# Designing a minibinder for a bacterial response regulator

The target was a DNA-binding response regulator from Pseudomonadota.

Target sequence: MDVSATAPSDVTKVLIIDDDPIICAIATRILSEAGYDVICVANGEDAMDIAWYEAPDIVLLDCGLPGKPGMTLLNEFRASARFRAIPIVMMTSRRSQWSERIAREHGANAYIRKPFDARNLLIEVARVFSGL

Starting binder sequence: DDDDDDDDDVDDLLAFLKTLKKIFYYITDNDGGDELNEVIKKYIEEYIEKFYKILPNASSGGDDDDVEYQIEKFKDSLEVLEDFFEERRRRQ

The two are predicted to dock like this:
Amino acid sequence: MDVSATAPSDVTKVLIIDDDPIICAIATRILSEAGYDVICVANGEDAMDIAWYEAPDIVLLDCGLPGKPGMTLLNEFRASARFRAIPIVMMTSRRSQWSERIAREHGANAYIRKPFDARNLLIEVARVFSGL
Amino acid sequence: DDDDDDDDDVDDLLAFLKTLKKIFYYITDNDGGDELNEVIKKYIEEYIEKFYKILPNASSGGDDDDVEYQIEKFKDSLEVLEDFFEERRRRQ
């Protein structure tokens, strides 16, 4: 009787953590058209709770979040036993002082600079999901 | 305060507002009814309103770092948006 499988559990779920509504809307459209299930969270303070509830397969994390910096969230994900190995793609702005090396040293799997286009976003998300 | 108007900050804001209006007209002319475009248009309109509210502070000795920070943050978003619509133009 019980087939309430949370509907298509085979779909890769991406959590986007970014306070910019344009970035969220565009990245969601690009990833959804490519077949991903997308949740966008604008508030970094809610991000860990939403990750626990939504159980994403991949996280796209903005470095420049207000209130709770992206570096802090990255460290929180890596300190969590549940999310320690989750693929995380850092997104940085042109003003960010983050480098790809620093992001990787703190446990990021990949790094996208803003502005990004659809091809770059899709390649990086596919790469980290496949395990390289 | 008087005529100390080498108005680079004000000119930057006005050029930015002109760019926002160009993007708004492009979306309006090229796609009506798409829910994504409606979200983007609404966001652009709200941001134009925010800029009009901060414009007096920028010219009257407000915090220049705040104005520049907000402009640069939005420029990244606009370039993502511009690339998105450019890609869709090529597909048509």

All structures and binding outcomes here are computational predictions; none came from an experiment.

## Around the target's Ile26, Arg29 and Arg94

The first design changed the binder's Leu36 to Met and Leu81 to Glu: a probable impairment of binding. Leu36, in helix 2, had rested against the target's Ala25 and Arg29, and Leu81, in helix 3, against its Ile26. The mutant could not be placed reliably on the target. A charge beside Ile26 was a plausible culprit, though the mutations were not separated. The starting design remained the running best.

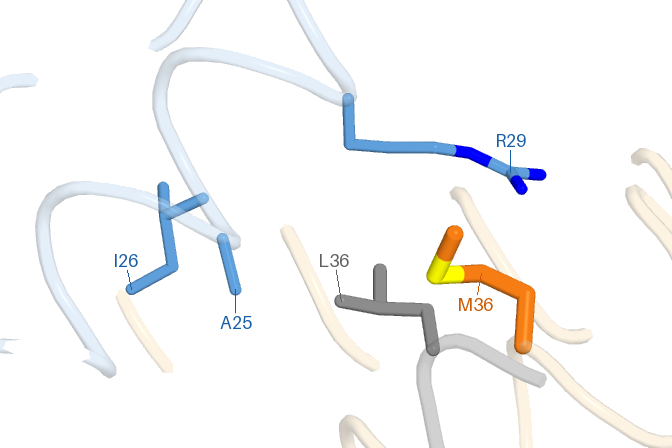
Leu36 to Met near the target's Ala25, Ile26 and Arg29, with the old side chain gray, the new one orange and target residues blue. Each close-up shows one of several predicted models, with close polar atoms joined by dashes; the discussion ignores those that don't recur across predictions.

Next, the binder's Asp34 went to Val and Leu36 to Gln, and the predicted verdict was neutral for binding. Asp34, in a loop, had formed a salt bridge with the target's Arg29, which valine cannot do. With the new binding arrangement uncertain, the contacts could not explain the tie. Neither mutation was kept.

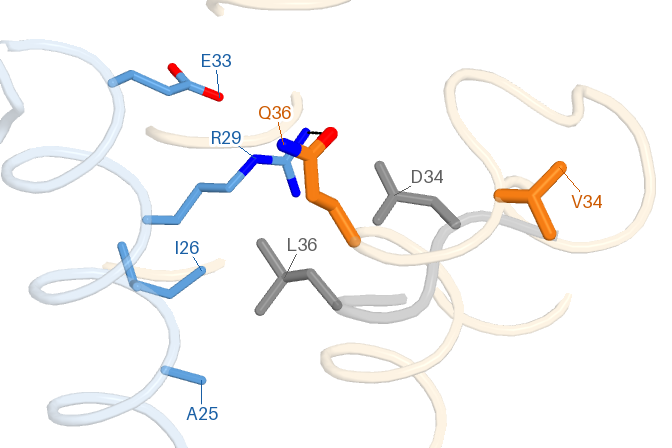
Asp34 to Val and Leu36 to Gln near the target's Ala25, Ile26, Arg29 and Glu33.

The mutant with Glu72 to Arg and Glu79 to Lys, both in helix 3, was expected to bind much as the running best did. Arg72 put a positive charge near the target's Arg95, while Lys79 gave up a salt bridge to its Arg94 but still touched Pro115. Those charge pairings apparently mattered little, and the pair was set aside.

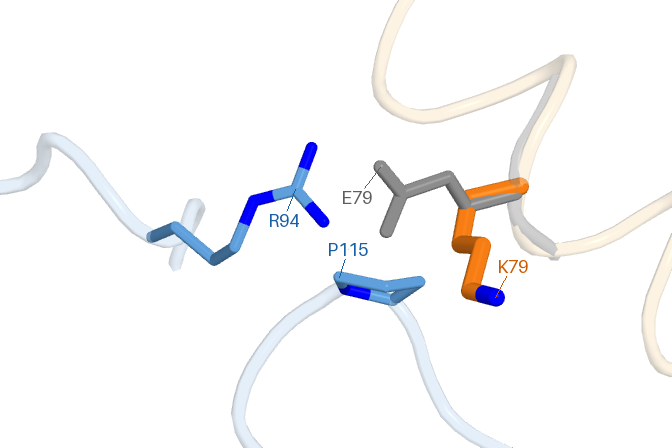
Glu79 to Lys beside the target's Arg94 and Pro115.

Phe84 to Leu in helix 3 likely made a poorer binder than the running best. The ring had lain across the target's Ile26, Arg29 and Ile30, and without it the modelled complex was unreliable. Leucine is also hydrophobic, but perhaps too small to cover that stretch of helix. Phe84 stayed.

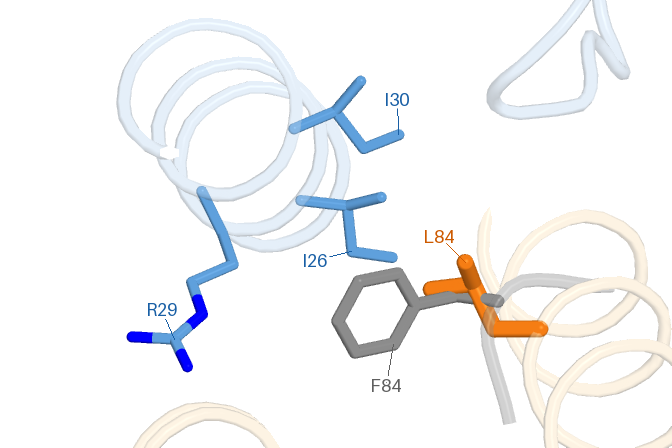
Phe84 to Leu against the target's Ile26, Arg29 and Ile30.

## Along the target's Arg94 and Lys114 to Ala118 loops

With Glu72 to Leu, Val80 to Phe and Asp83 to Asn in helix 3, predicted affinity was lower. Val80 had nestled among the target's Ile23, Ile26, Pro115 and Phe116, with Glu72 against its Arg95 and Asp83 against its Asp117. A phenyl ring may have overfilled the valine's site, but no dependable structure emerged to show it. The combination was dropped.

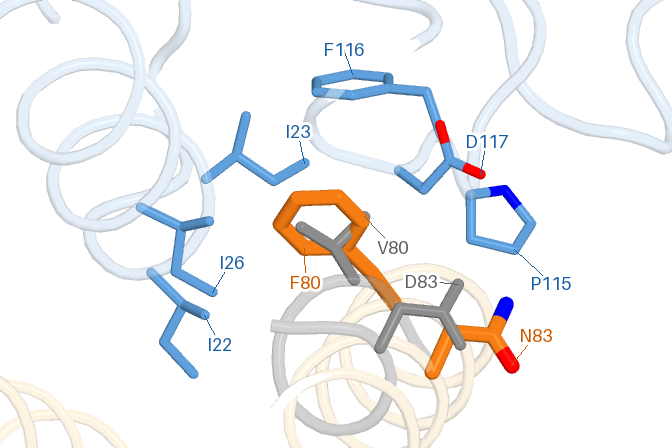
Val80 to Phe and Asp83 to Asn near the target's Ile23, Ile26, Pro115, Phe116 and Asp117.

Asp83 to Asn alone was a probable improvement. The binder's Asn83 still touched the target's Asp117 and added a hydrogen bond to the backbone of Phe116. An amide can donate hydrogen bonds, and it presumably also relieved the repulsion between neighboring acids. This became the running best, and suggested that the previous loss had come from position 72 or 80.

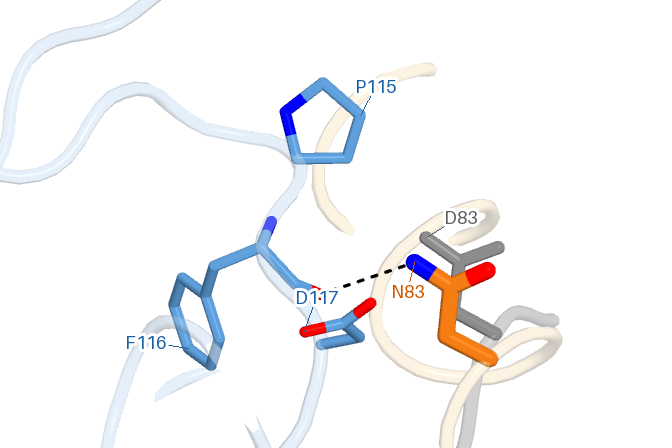
Asp83 to Asn beside the target's Pro115, Phe116 and Asp117.

For Lys75 to Gln in helix 3, the computed verdict was neutral. The lysine had only grazed the target's Arg94, and the glutamine made no lasting contact, so little seemed to be at stake. Lys75 was retained.

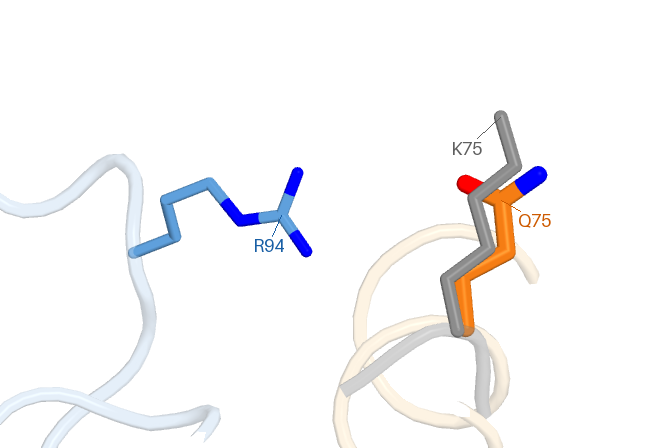
Lys75 to Gln near the target's Arg94.

The mutant carrying Asp76 to Gln and Arg88 to Glu, also in helix 3, was expected to bind less avidly than the running best. Gln76 kept a hydrogen bond to the backbone of the target's Arg94 and touched Ser93, but lost the salt bridge to Arg94 and the packing against Lys114. Position 88 swapped one like-charged target neighbor, Arg29, for another, Glu33. Either change could have hurt, and neither was kept.

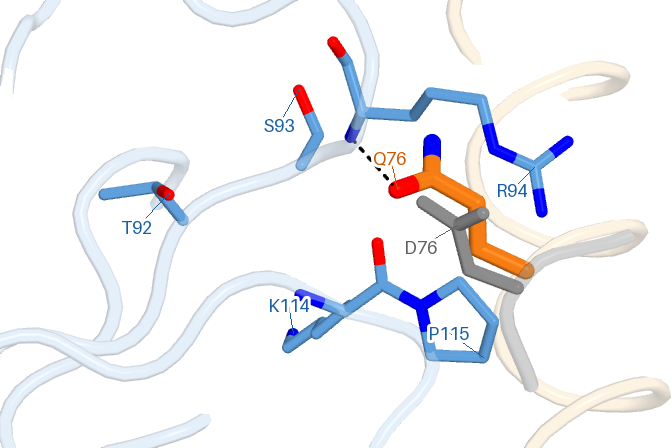
Asp76 to Gln among the target's Ser93, Arg94, Lys114 and Pro115.

Ile44 to Arg in helix 2, with Glu87 to Arg in helix 3, likely gave a poorer binder. The original residues had merely brushed the target's Ile22 and Ala118, respectively, yet the mutant had no trustworthy placement. Such light contacts did not explain the loss, and the running best stood.

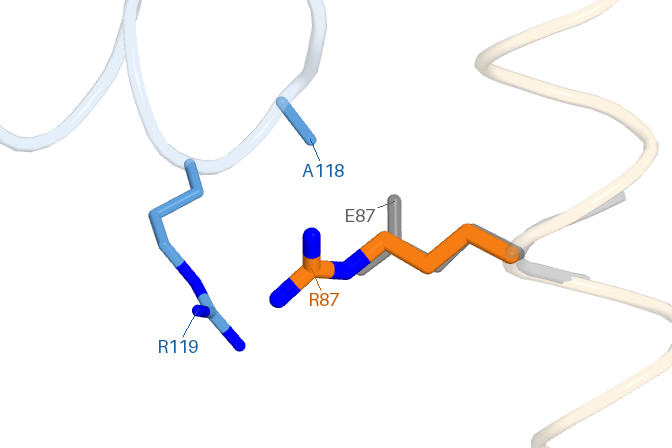
Glu87 to Arg near the target's Ala118 and Arg119.

## The patch around the target's Ile22 and Ile23

For Tyr43 to Leu in helix 2, affinity appeared higher in the prediction. Leucine packed against the target's Pro21 and Ile22 as tyrosine had, and the binder's Leu81 now reached Ile22 too. The smaller side chain may have let the two helices settle more snugly around that isoleucine. Leu43 joined the running best.

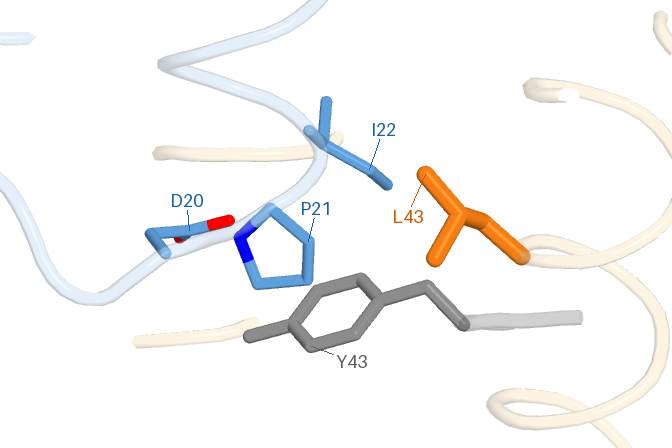
Tyr43 to Leu beside the target's Asp20, Pro21 and Ile22.

Phe74 to Gly in helix 3 was a probable impairment. Neither residue held a steady contact with the target, so the cause was presumably indirect: glycine favors helices poorly, and removing a large ring could have loosened the binder's own packing. Phe74 stayed.

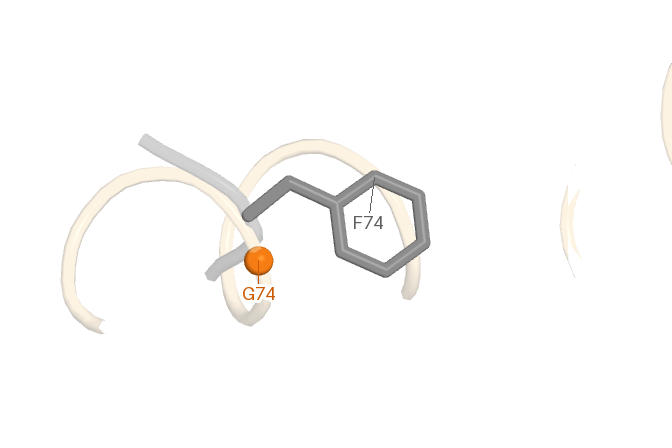
Phe74 to Gly, with no target residue close enough to be drawn.

The next design combined Glu72 to Lys, Val80 to Thr and Asn83 to Gln, and was predicted to be strongly destabilizing for binding. Lys72 left the target's Arg95. Thr80 kept valine's neighbors but brought a hydroxyl into a hydrophobic site, while the longer Gln83 lost the hydrogen bond to the target's Phe116. The binder's Leu81 also slipped off Ile22. New contacts from the binder's Asp76 to Ser93, and its Glu87 to Asp117 and Ala118, evidently did not compensate. All three mutations were discarded.

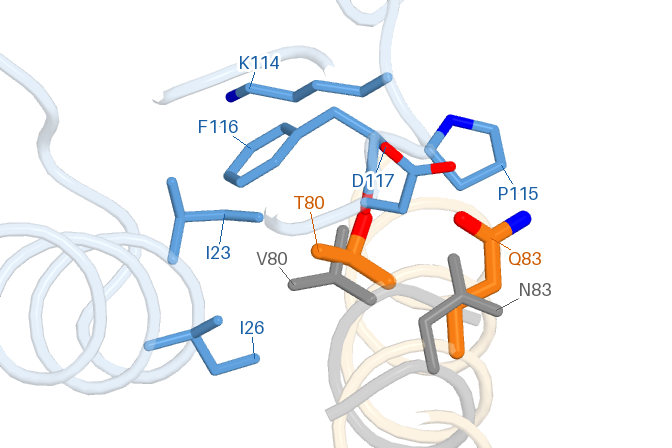
Val80 to Thr and Asn83 to Gln near the target's Ile23, Ile26, Pro115, Phe116 and Asp117.

The Val80 to Ile mutant was expected to bind less tightly than the running best. Isoleucine touched the same target residues, and the binder's Tyr47 even gained a contact with Pro21, so the contacts alone did not account for the drop. One extra carbon may have crowded a site already well filled by valine, which was retained.

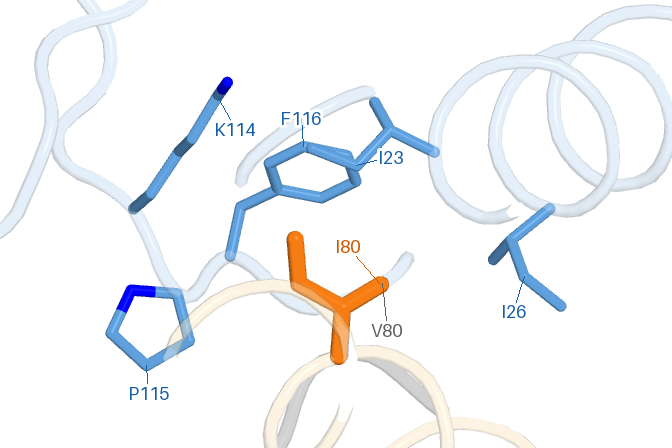
Val80 to Ile among the target's Ile23, Ile26, Pro115 and Phe116.

Asp34 to Tyr, Lys73 to Gln and Asn83 to His together likely made a far poorer binder, and no credible complex was modelled. The binder's Lys73 had no steady contact in the running best, but the other mutations removed the acid paired with the target's Arg29 and the amide bonded to its Phe116. The blame could not be divided, and none was carried forward.

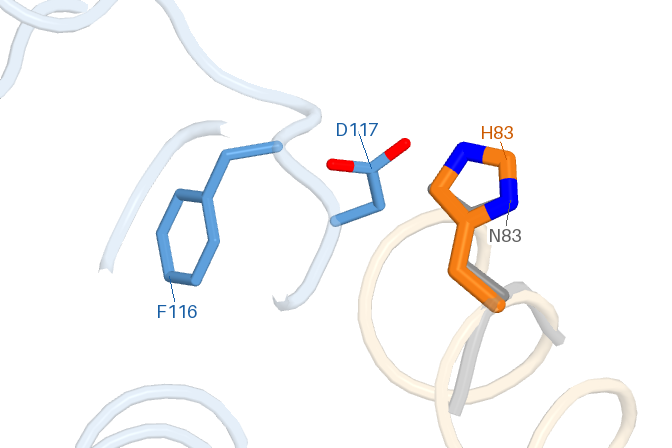
Asn83 to His beside the target's Phe116 and Asp117.

With Leu81 to Ser, computed affinity was much lower. The binder's leucine had spanned the target's Ile22 and Ile26, and the mutant could not be positioned with any certainty. Small, polar serine probably left those hydrophobic side chains uncovered, consistent with the earlier design containing Glu81. Leu81 stayed.

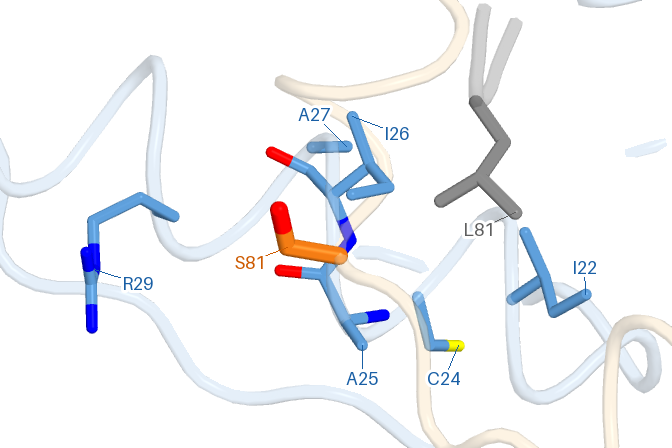
Leu81 to Ser, laid onto the earlier design's pose, near the target's Ile22, Ala25, Ile26 and Arg29.

Leu43 to Phe was a probable impairment. The ring still met the target's Pro21 and Ile22, but the binder's Leu81 lost Ile22, and its Tyr47 lost a hydrogen bond to the target's Asp20. Like the original tyrosine, phenylalanine seemed too bulky to let its neighbors close in. Leu43 was kept.

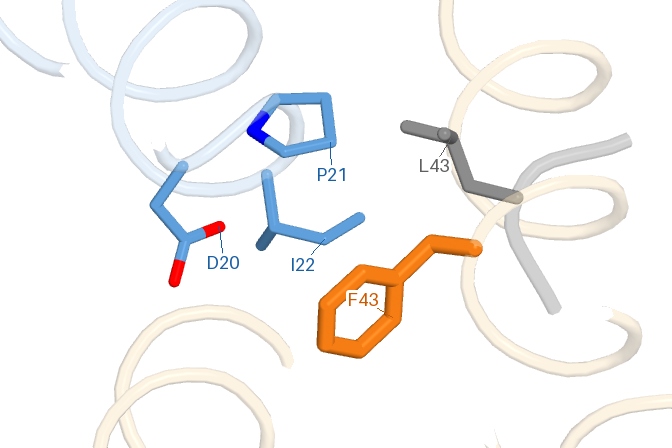
Leu43 to Phe beside the target's Asp20, Pro21 and Ile22.

## The target's Asp20 and the binder's outer positions

For Glu45 to Lys, Glu72 to Asn and Ser77 to Met, the predicted verdict was stabilizing for binding. Position 45, in helix 2, had no steady target contact either way, and Asn72 let go of the target's Arg95. In helix 3, Met77 traded serine's hydrogen bond to the target's Asp20 for packing against it, while still touching Ile22. A longer nonpolar side chain plausibly suited this spot, though it was never tested alone. All three entered the running best.

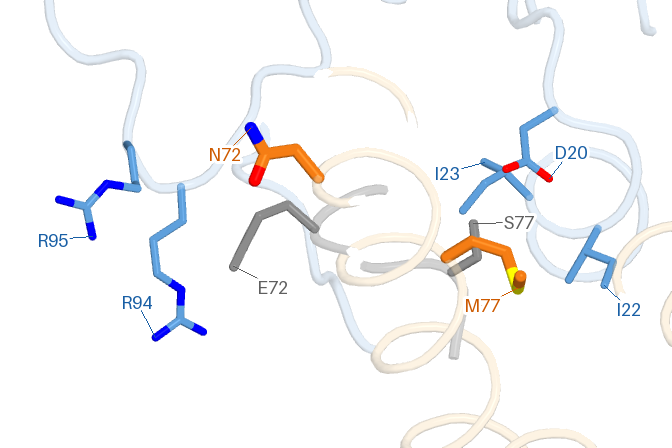
Ser77 to Met and Glu72 to Asn near the target's Asp20, Ile22, Ile23, Arg94 and Arg95.

The mutant with Tyr47 to Lys in helix 2 and Glu79 to Gly in helix 3 was expected to bind more avidly. Lys47 replaced a hydrogen bond to the target's Asp20 with a salt bridge, keeping Ile22 but releasing Pro21, while Gly79 only skimmed Pro115. The binder's Lys73 gained a salt bridge to the target's Asp62, and Met77 took over the Ile23 contact from Val80. Better charge matching may explain the gain, but the mutations were not isolated. Both were adopted.

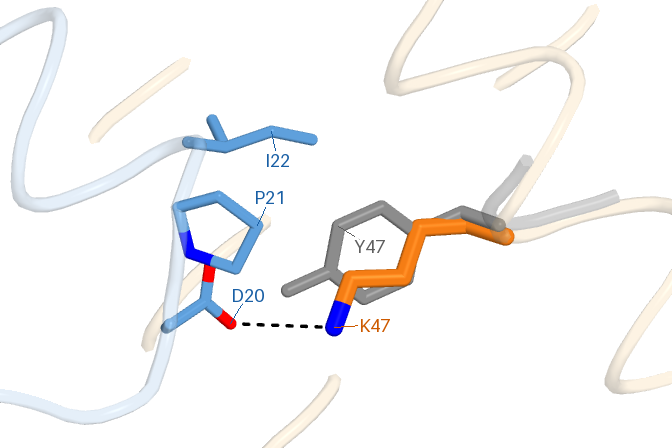
Tyr47 to Lys beside the target's Asp20, Pro21 and Ile22.

Asp11 to Lys, Asp12 to Ile and Phe16 to Leu, all in helix 1, likely gave a better binder than the running best. None of these positions steadily touched the target before or after, so contacts offered no explanation. Trimming negative charge from a very acidic stretch might have steadied the binder's fold. All three were carried forward.

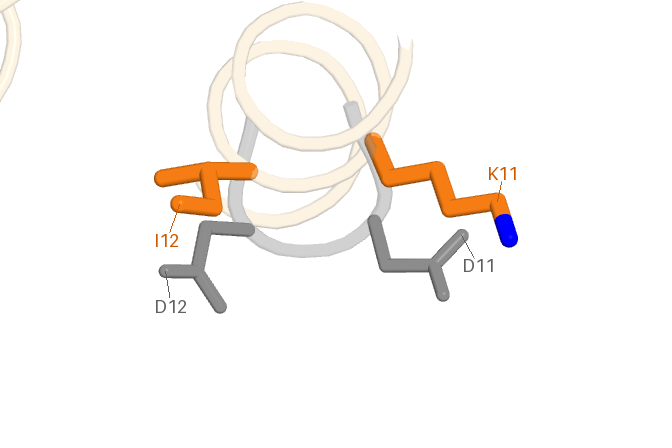
Asp11 to Lys and Asp12 to Ile, with no target residue close enough to be drawn.

## What this target wants from a binder

That last design was the best overall, predicted to bind far better than the start, with a confidently modelled interface.

Final binder sequence: DDDDDDDDDVKILLALLKTLKKIFYYITDNDGGDELNEVIKKLIKEKIEKFYKILPNASSGGDDDDVEYQINKFKDMLGVLENFFEERRRRQ

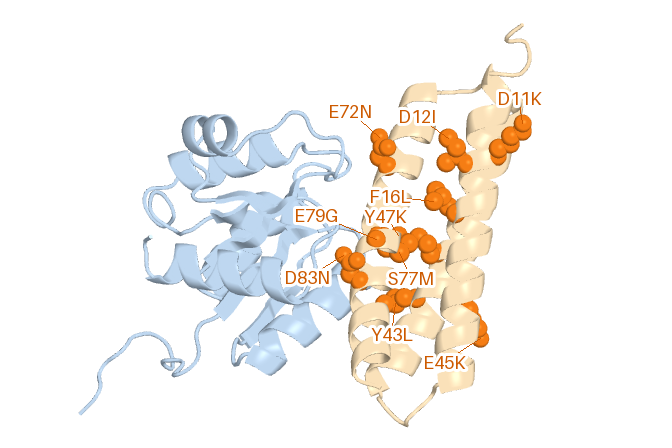
The final complex, with the target pale blue, the binder pale orange and side chains that differ from the start as orange spheres.

The predictions favored a well-fitted hydrophobic center over the target's Ile22, Ile23, Ile26 and Ile30. On the binder, that meant leucine rather than an aromatic ring at 43, compact valine at 80, leucine at 81 and the broad ring of phenylalanine at 84. Met77, introduced alongside other mutations, extended this surface, and Leu36 covered the target's Ala25 and Arg29.

Around that center, they favored matched polar groups, most clearly Asn83 bonding to the backbone of the target's Phe116. With less direct evidence, they supported the binder's Lys47 facing Asp20, its Lys73 facing Asp19 and Asp62, and its Asp76 at the Arg94 loop. The binder's Asp34 and Arg88 paired with Arg29 and Glu33, although Asp34 was once replaced without an apparent cost, and positions 75 and 79 seemed tolerant.

The changes to avoid, by these predictions, were added bulk at binder positions 43 and 80, a smaller residue at 84, a polar one at 81, an acid facing the target's Asp117, and glycine at 74, where a side chain seemed to matter without touching the target.